# A minibinder's interface with a bacterial flavin oxidoreductase

The starting design was an 82-residue helical minibinder modelled against a bacterial NADH-dependent flavin oxidoreductase.

Target sequence: MFDSYTLPSGVTLKNRLILAPMTNFLSEEDGRVSEKELTYYKRRSRGTGAVITACANVNTQGKGFDGEIGVDRDELIPGLKRLAEVIHEEGAKAILQIYHGGRMSPPHLLPDETPVSASAVPSEREGAATPREMTAEEVSQTVEDFKQATRRAIEAGFDGVELHGANTYLLQQFFSPHSNRRSDKWGGDVWQRMTFPLEVTEAVKQAVREYARAPFITGYRFSPEEPHTPGITLEDTMKLVSELTEKGLDYLHISLRDFHQSSIREEGNGSSVIRQIRDQIGADLPLVGVGEIRTKEDAEKALETVPLLALGRELLIDPDWAVKVEKGQEDHIVTEMDMEAQEELVIPEPMWSKIMSVPGWIPRKV

Starting binder: MDFEELIELLENSDPETARKVLAYFTVISGNEEIKKLAERFGVDEEDYRRAEEIASYAEDGDLALAVELQEEAQRYLEERRR

Predicted starting complex, target first:
């Protein structure tokens, strides 16, 4: 768990543990990193080998949440630099997750109140806005926006970027046969639906070649399946991850609700989804796992399957989790949030109230 | 919203709405107490299947989508009280 790990790029993580990307609502309205956000990340950067930030929008059309980090313009670099610095002060590598919200972007956050996507297909949420289909010029400009976001992350002193190809956002929207109904080179069969994800990946790698002066981490996060028909199948995902292994990435990151979950489409005797993906990508490309890791034992078991482990909600409950395990103090780990500990946990408003608004999302100590 | 508030809202809604909302909260939270409450209200496999289709957008670590789905569910319950 606490042995060092060297990524394909040559960057060494001090251990196997990662703070998972989690939206926190703490950024300024205009996408600047806030003082509250700096304190939140400083509190959670202790003892892990890396921190992956909440998603940062690569352009204004891609803004998905109030209070999210922007990376769409150069004036944001000074705040991003401060964010990387507070993470580094606590001894972790800093990874900026970069993304575009696509059809999931709320209309009120957008200049013309109309989201964009691969095609004019709304999500299945009640009342979802129908997005506009992106033109070929808009697709090409968005590829460039991911490149420039990567340049800005490099200039800000981040150690890497993670492409957010998961959780139904734009990269996934192009890969999904549910949201991608295009008839040009970016749509069609599974191979054609990969075109945008792979172009973005290549543009990010190009930014690293052009601007990075030291080894720089590149990762890709994906969701393994969609429940829709049509939708992303595990067979589709196997093809995507195989193509991504050829792109010189440092890691893949599977987005899971539960680390041990089985396929939602194919029930039976098969391995968990994460084991099937691990077997597909092989030993030379690290896989980051996630989902419902609470205890030292949970983490030890997960690390039998994957070399790197992200922790999400547990690091909201116990930000000292990694330090406690390293010191042999795992009997002091807290797995239920102390409702009196907001200030000690450094979970500022509005994040605290938003967590508490979702029944059962965070386990609570009464 | 706490558990007691949720139960009051559910009991003052029509049964179909209550099942839909409980299926959502079960899926987005993974919480065993919410799941037991869902069983009490008669949430079935079809209810869970529909919730999965919608809540697949609120995977682990995506608090923002979980909040948006919660706010939508609460509005839906309140509209159905009338």
């Amino acid at each position: 768990m606490f042995d060092s790990y060297t990524l394909p790029s040559g960057v060494t993580l001090k251990n196997r543990l990662i703070l998972a990307p989690m939206t926190n609502f703490l950024s300024e309205e205009d996408g600047r990193v806030s003082e509250k956000e700096l304190t939140y990340y400083k509190r959670r950067s202790r003892g892990t080998g890396a921190v992956i930030t909440a998603c940062a929008n690569v352009n204004t059309q891609g803004k998905g949440f109030d209070g999210e980090i922007g990376v769409d313009r150069d004036e944001l670099i000074p705040g991003l630099k401060r964010l990387a610095e507070v993470i580094h002060e606590e001894g972790a590598k800093a990874i900026l997750q970069i993304y575009h919200g696509g059809r999931m972007s709320p209309p009120h956050l957008l200049p013309d109140e109309t989201p964009v996507s691969a095609s004019a297909v709304p999500s299945e949420r009640e009342g979802a806005a129908t997005p506009r289909e992106m033109t070929a010029e808009e697709v090409s400009q968005t590829v460039e926006d991911f490149k420039q976001a990567t340049r800005r992350a490099i200039e800000a002193g981040f150690d890497g970027v993670e492409l957010h190809g998961a959780n139904t956002y734009l990269l996934q929207q192009f890969f999904s046969p549910h949201s991608n109904r295009r008839s040009d080179k970016w749509g069609g069969d599974v191979w054609q639906r990969m075109t945008f994800p792979l172009e973005v990946t290549e543009a990010v790698k190009q930014a690293v070649r052009e601007y990075a002066r030291a080894p720089f981490i590149t990762g890709y996060r994906f969701s393994p399946e969609e429940p829709h028909t049509p939708g992303i199948t595990l067979e589709d995902t196997m093809k995507l991850v195989s193509e991504l292994t050829e792109k010189g990435l440092d890691y893949l990151h599977i987005s899971l609700r539960d680390f041990h979950q089985s396929s939602i489409r194919e029930e039976g005797n098969g391995s968990s989804v994460i084991r099937q993906i691990r077997d597909q990508i092989g030993a030379d490309l690290p896989l980051v796992g996630v989902g419902e890791i609470r205890t030292k034992e949970d983490a030890e078991k997960a690390l039998e399957t994957v070399p790197l482990l992200a922790l999400g909600r547990e690091l909201l409950i116990d930000p000292d989790w990694a330090v406690k395990v390293e010191k042999g103090q795992e009997d002091h780990i807290v797995t239920e949030m102390d409702m009196e500990a907001q200030e000690e946990l450094v979970i500022p408003e509005p994040m605290w109230s938003k967590i508490m608004s979702v029944p059962g999302w965070i386990p609570r100590k009464v | 919203m706490d558990f007691e508030e949720l139960i009051e809202l559910l009991e003052n809604s029509d049964p179909e709405t209550a099942r839909k909302v409980l299926a959502y909260f079960t899926v987005i939270s993974g919480n065993e107490e919410i799941k037991k409450l869902a069983e009490r209200f008669g949430v079935d496999e079809e209810d869970y299947r529909r919730a999965e289709e919608i809540a697949s957008y609120a995977e682990d670590g995506d608090l923002a989508l979980a909040v948006e789905l919660q706010e939508e569910a609460q509005r839906y319950l309140e509209e159905r009280r009338r």

The binder loop spanning Y57 to D62 reached target H228, S255 and R313. Helix 5 rested on a hydrophobic patch around target F25, V358 and W361 and formed salt bridges with target R125. Helices 1 and 2 lay against target P359, and helix 4 near target P227 and R257.

All structures and effects on binding were computed, with none measured experimentally. Each variant was compared with the reference, the best design so far, and its replacements were carried forward only if it came out ahead.

## Helix 5 and its surroundings

In F25V/E59S/A64Q/E68Y, binder F25 had touched target P359, E59 had hydrogen-bonded to target S255, A64 had met target T23, F25 and F65, and E68 had paired with target R125. The variant came out behind in the prediction. V25 and Q64 kept their partners, but S59 lost its hydrogen bond, and Y68 traded the salt bridge for packing and a bond to the target E126 backbone. The polar losses may have outweighed the gains.

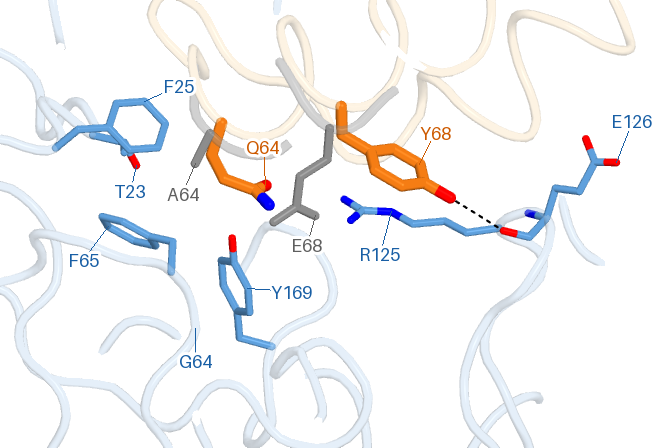
A64Q/E68Y near target F25, F65 and R125, with old side chains gray, new ones orange and target residues blue. These views use one predicted model apiece and draw its polar contacts as dashes; only those that persist from model to model count as bonds in the text.

E52D/V67I altered a glutamate paired with target R257 and a valine resting on target F25 and K354. The prediction placed it behind. D52 kept the salt bridge and I67 added target V358, but the backbone of binder V27 lost its bond to R257, possibly reflecting a small shift in fit.

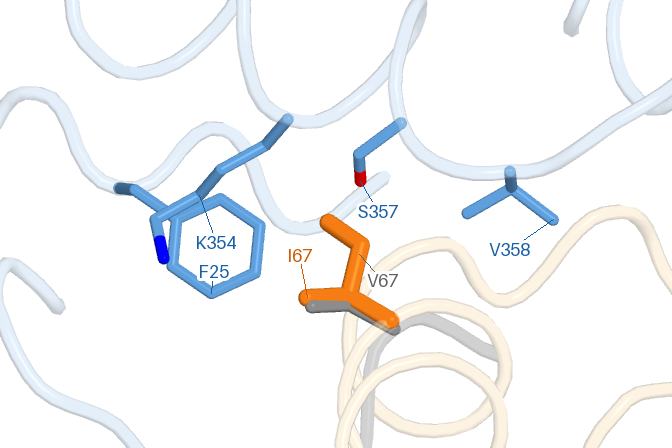
V67I beside target F25, K354 and V358.

F25Q/N31G/E53L/V67L changed residues contacting, respectively, target P359, G360, P227 and the F25 patch. It came out behind the reference. L53 and L67 gained hydrophobic contacts, whereas Q25 only grazed P359 and G31 lost the hydrogen bond to G360. A looser hold on that target loop was a plausible cause.

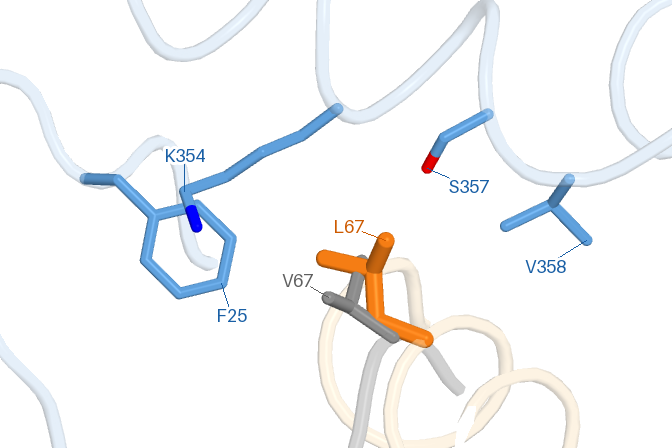
V67L with target F25, K354 and V358.

Y57F/E59D/D62I/E68D replaced hydrogen-bond partners of target H228, S255 and Y169, along with a salt-bridge partner of target R125. This combination fell behind in the prediction. Both aspartates preserved their interactions, and D59 added a salt bridge to target R221. F57 and I62 could not form the old hydrogen bonds, which may explain the result.

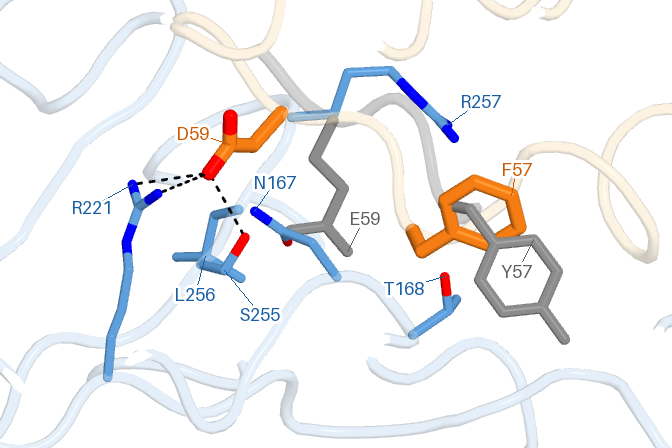
Y57F/E59D near target T168, R221 and S255, with the old binder laid onto the new pose.

In V27A/S56D/L63F/V67I, V27 and S56 had bordered target R257, V67 had touched target F25 and K354, and L63 had nestled among target F25, M351, I355 and W361. The variant came out far behind. It could not be placed reliably on the target, so crowding by the larger F63 remained a conjecture.

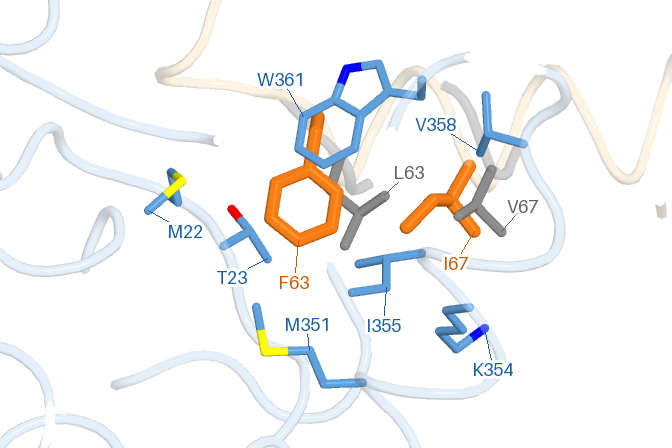
L63F/V67I near target M351, I355 and W361.

E68S/Y76F changed a partner of target R125 and a tyrosine that grazed target E126. The prediction put it about level with the reference. F76 made no lasting contact, while S68 hydrogen-bonded to R125, suggesting that a neutral polar group could stand in for the charge.

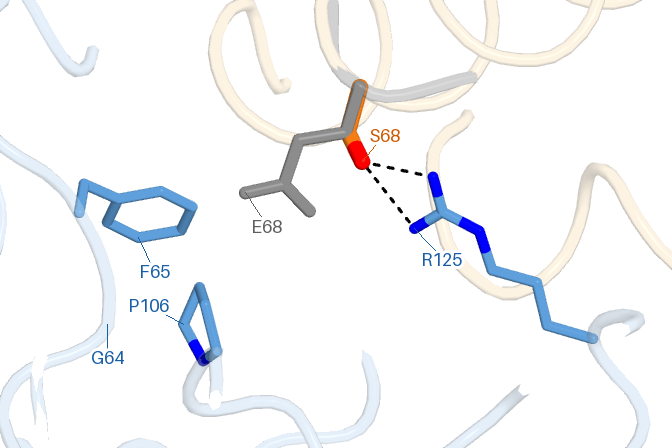
E68S beside target F65 and R125.

## Helices 2 and 4 around target R257 and W361

In S29T/S56G/G61A/A64G, S29 had contacted target R313 and G360, and A64 target T23, F25 and F65, while S56 and G61 had made only glancing contacts. The variant came out ahead in the prediction and became the reference. T29 extended its packing to target W361, and binder R50 and A58 gained polar contacts with target E124 and R257, respectively. No single replacement could be credited.

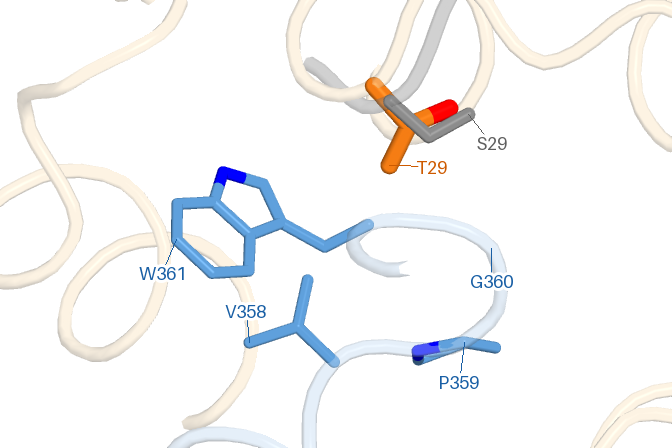
S29T against target G360 and W361.

T29S/E52K/E53M/Y76F reverted the threonine on target W361 and changed residues beside target R257, E124 and E126. It finished roughly even. S29 lost W361 but bonded through its backbone to target R313, K52 paired with target E267, and M53 replaced a like-charge approach to E124 with packing. Gains and losses may have cancelled.

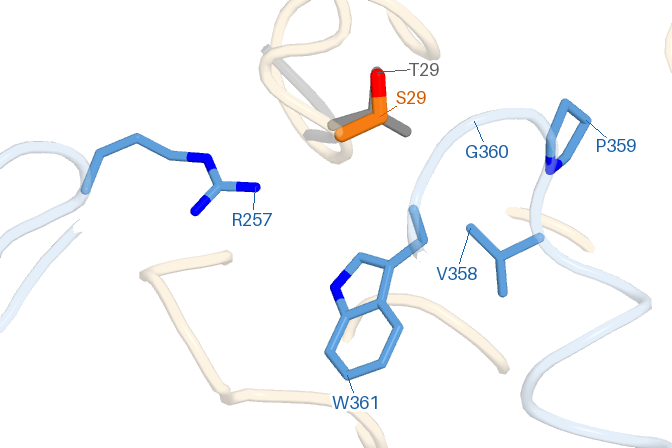
T29S near target G360 and W361.

D2I/I28L/E52W/L65I combined three lightly engaged positions with E52, which had packed against target P227 and paired with target R257. The prediction left it far behind. No dependable binding arrangement emerged, and tryptophan's bulk was only one possible cause.

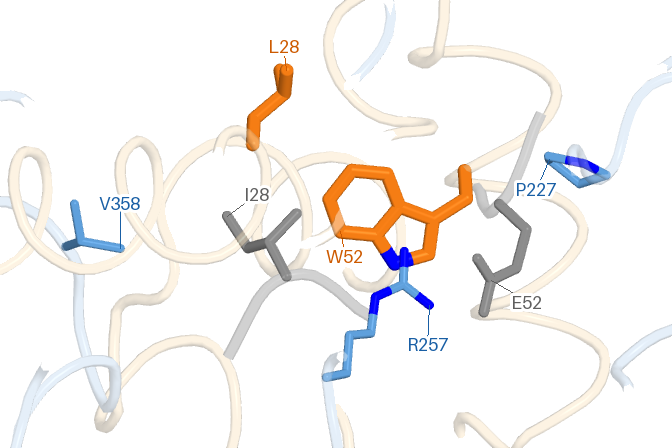
E52W/I28L near target P227, R257 and V358, with the variant laid onto the earlier design's pose.

V27I/G30N replaced a valine that brushed target R257 and a glycine without a stable partner. This pair came out ahead and was carried forward. I27 remained peripheral, whereas N30 hydrogen-bonded to target E292. An amide donor suits a carboxylate, making N30 the likelier contributor.

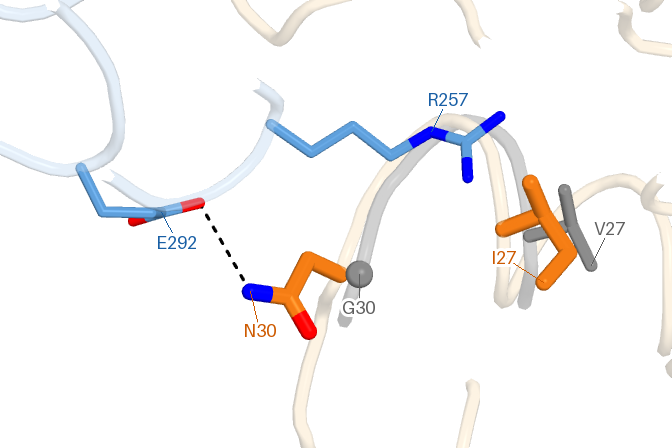
G30N/V27I beside target R257 and E292.

In I28M/T29I, I28 had skimmed target V358 and W361, and T29 had contacted target R313, G360 and W361. The prediction was essentially unchanged. I29 added packing against V358 but lost the backbone bond to R313, and M28 found no steady partner, apparently an even exchange.

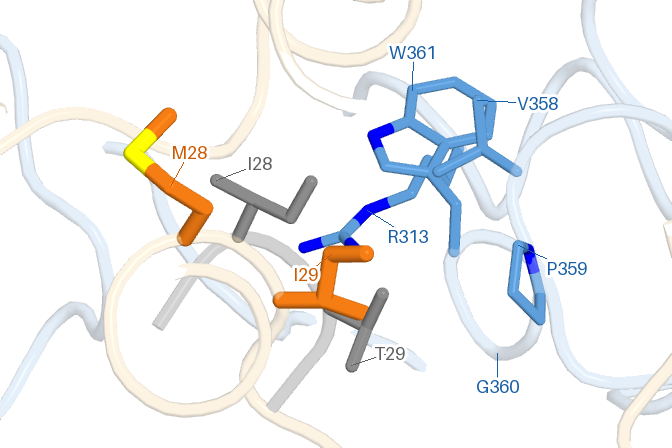
T29I/I28M near target R313, V358 and W361.

## The central loop and its flanking helices

In F3V/E52P/E59D/L63K, F3 had rested on target P359 and G360, E52 and E59 had paired with target R257 and R221, and L63 had occupied the hydrophobic patch. The variant came out far behind in the prediction. Its placement was too uncertain to assign contacts, although a charge in that patch and a proline in helix 4 were both plausible liabilities.

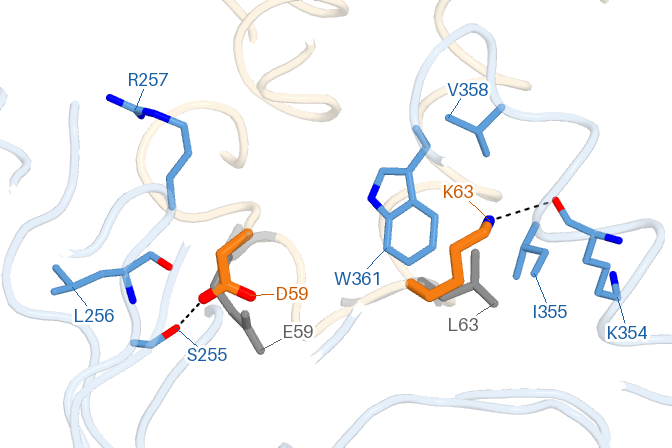
L63K/E59D near target S255, I355 and W361.

I54V/E59D shortened an isoleucine on target R125 and the glutamate that paired with target R221 while touching target N167, S255 and L256. The prediction put it ahead, making it the reference. V54 kept its contact, and D59 retained the salt bridge while hydrogen-bonding to N167 and S255. The shorter acid probably fitted this polar site better, a benefit that accompanying replacements may have masked earlier.

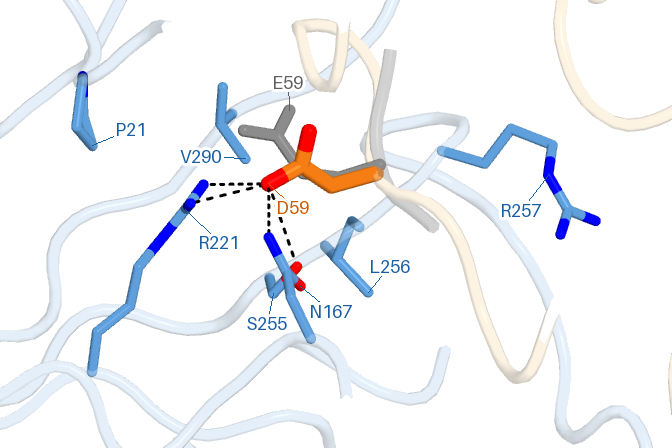
E59D among target N167, R221 and S255.

A66L/E68D changed an alanine against target V358 and the glutamate paired with target R125. It landed far behind. L66 met target W361 instead of V358, D68 lost the salt bridge, and binder D60 lost its backbone bond to target L256. Added bulk at position 66 may have displaced the central loop.

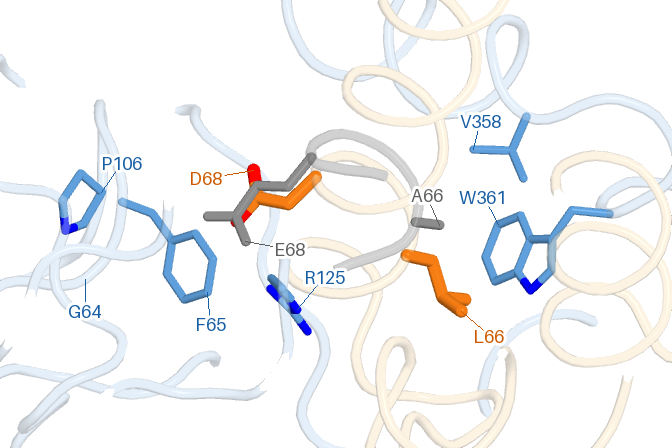
E68D/A66L near target R125, V358 and W361.

A66Q/E72K replaced the same alanine and a glutamate that by then only grazed target R125. This variant also came out far behind in the prediction. Q66 hydrogen-bonded to target W361 and K72 to the target E126 backbone, yet position 66 again left V358 and binder D60 again lost its bond to L256. The repetition suggested little room at position 66.

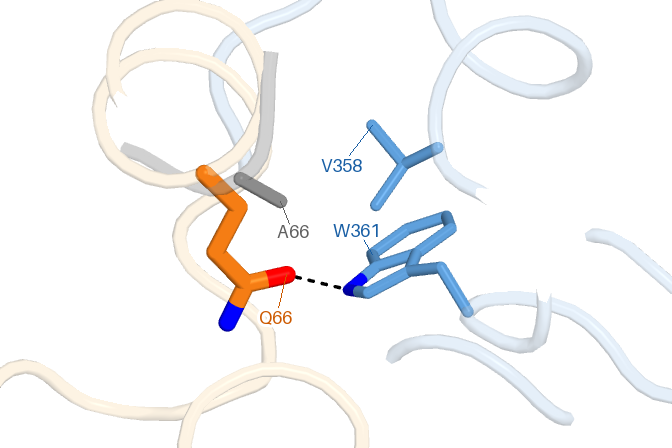
A66Q beside target V358 and W361.

In N12E/I28V/D60E/E72D, N12 had lacked a stable partner, I28 had bonded through its backbone to target R313, D60 had paired with R313 close to the like-charged target E292, and E72 had brushed target R125. The variant came out ahead and was retained. E60 formed salt bridges with both target R294 and R313, and D72 with R125, while E12 and V28 behaved like their predecessors. The longer reach of E60 was a likely contributor, though it was not tested alone.

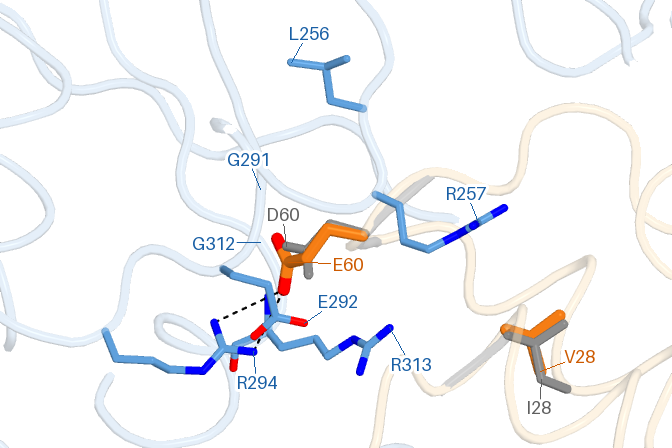
D60E/I28V near target E292, R294 and R313.

## The whole interface

That variant was the best overall and came out far ahead of the start in the prediction, with a confidently modelled interface. It carried N12E/V27I/I28V/S29T/G30N/I54V/S56G/E59D/D60E/G61A/A64G/E72D.

Final binder: MDFEELIELLEESDPETARKVLAYFTIVTNNEEIKKLAERFGVDEEDYRRAEEVAGYADEADLGLAVELQEDAQRYLEERRR

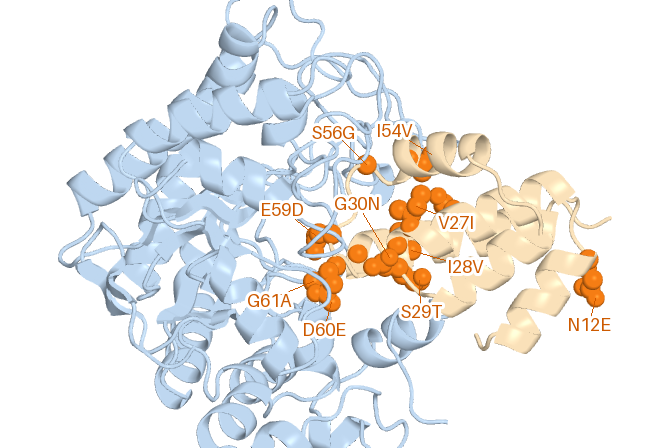
The final complex, with the target pale blue, the binder pale orange and side chains differing from the start as orange spheres.

The predictions favored a central binder loop with acids matched in length to their sites: aspartate at 59 for target R221 and N167, and glutamate at 60 for target R294 and R313. Nearby, binder Y57 packed broadly and hydrogen-bonded to target Q261, N30 supplied a donor for target E292, and T29 and N31 held the target loop at G360.

On helix 5, the favored pattern was leucine at 63, alanine at 66 and valine at 67 against the hydrophobic patch, with glutamate or serine at 68 and an acid at 72 facing target R125. The predictions argued most clearly against enlarging binder position 66. They also disfavored variants with larger residues at 67, phenylalanine or lysine at 63, tryptophan or proline at 52, or lost hydrogen-bonding groups at 31, 57 and 62, although each of these changes was accompanied by others.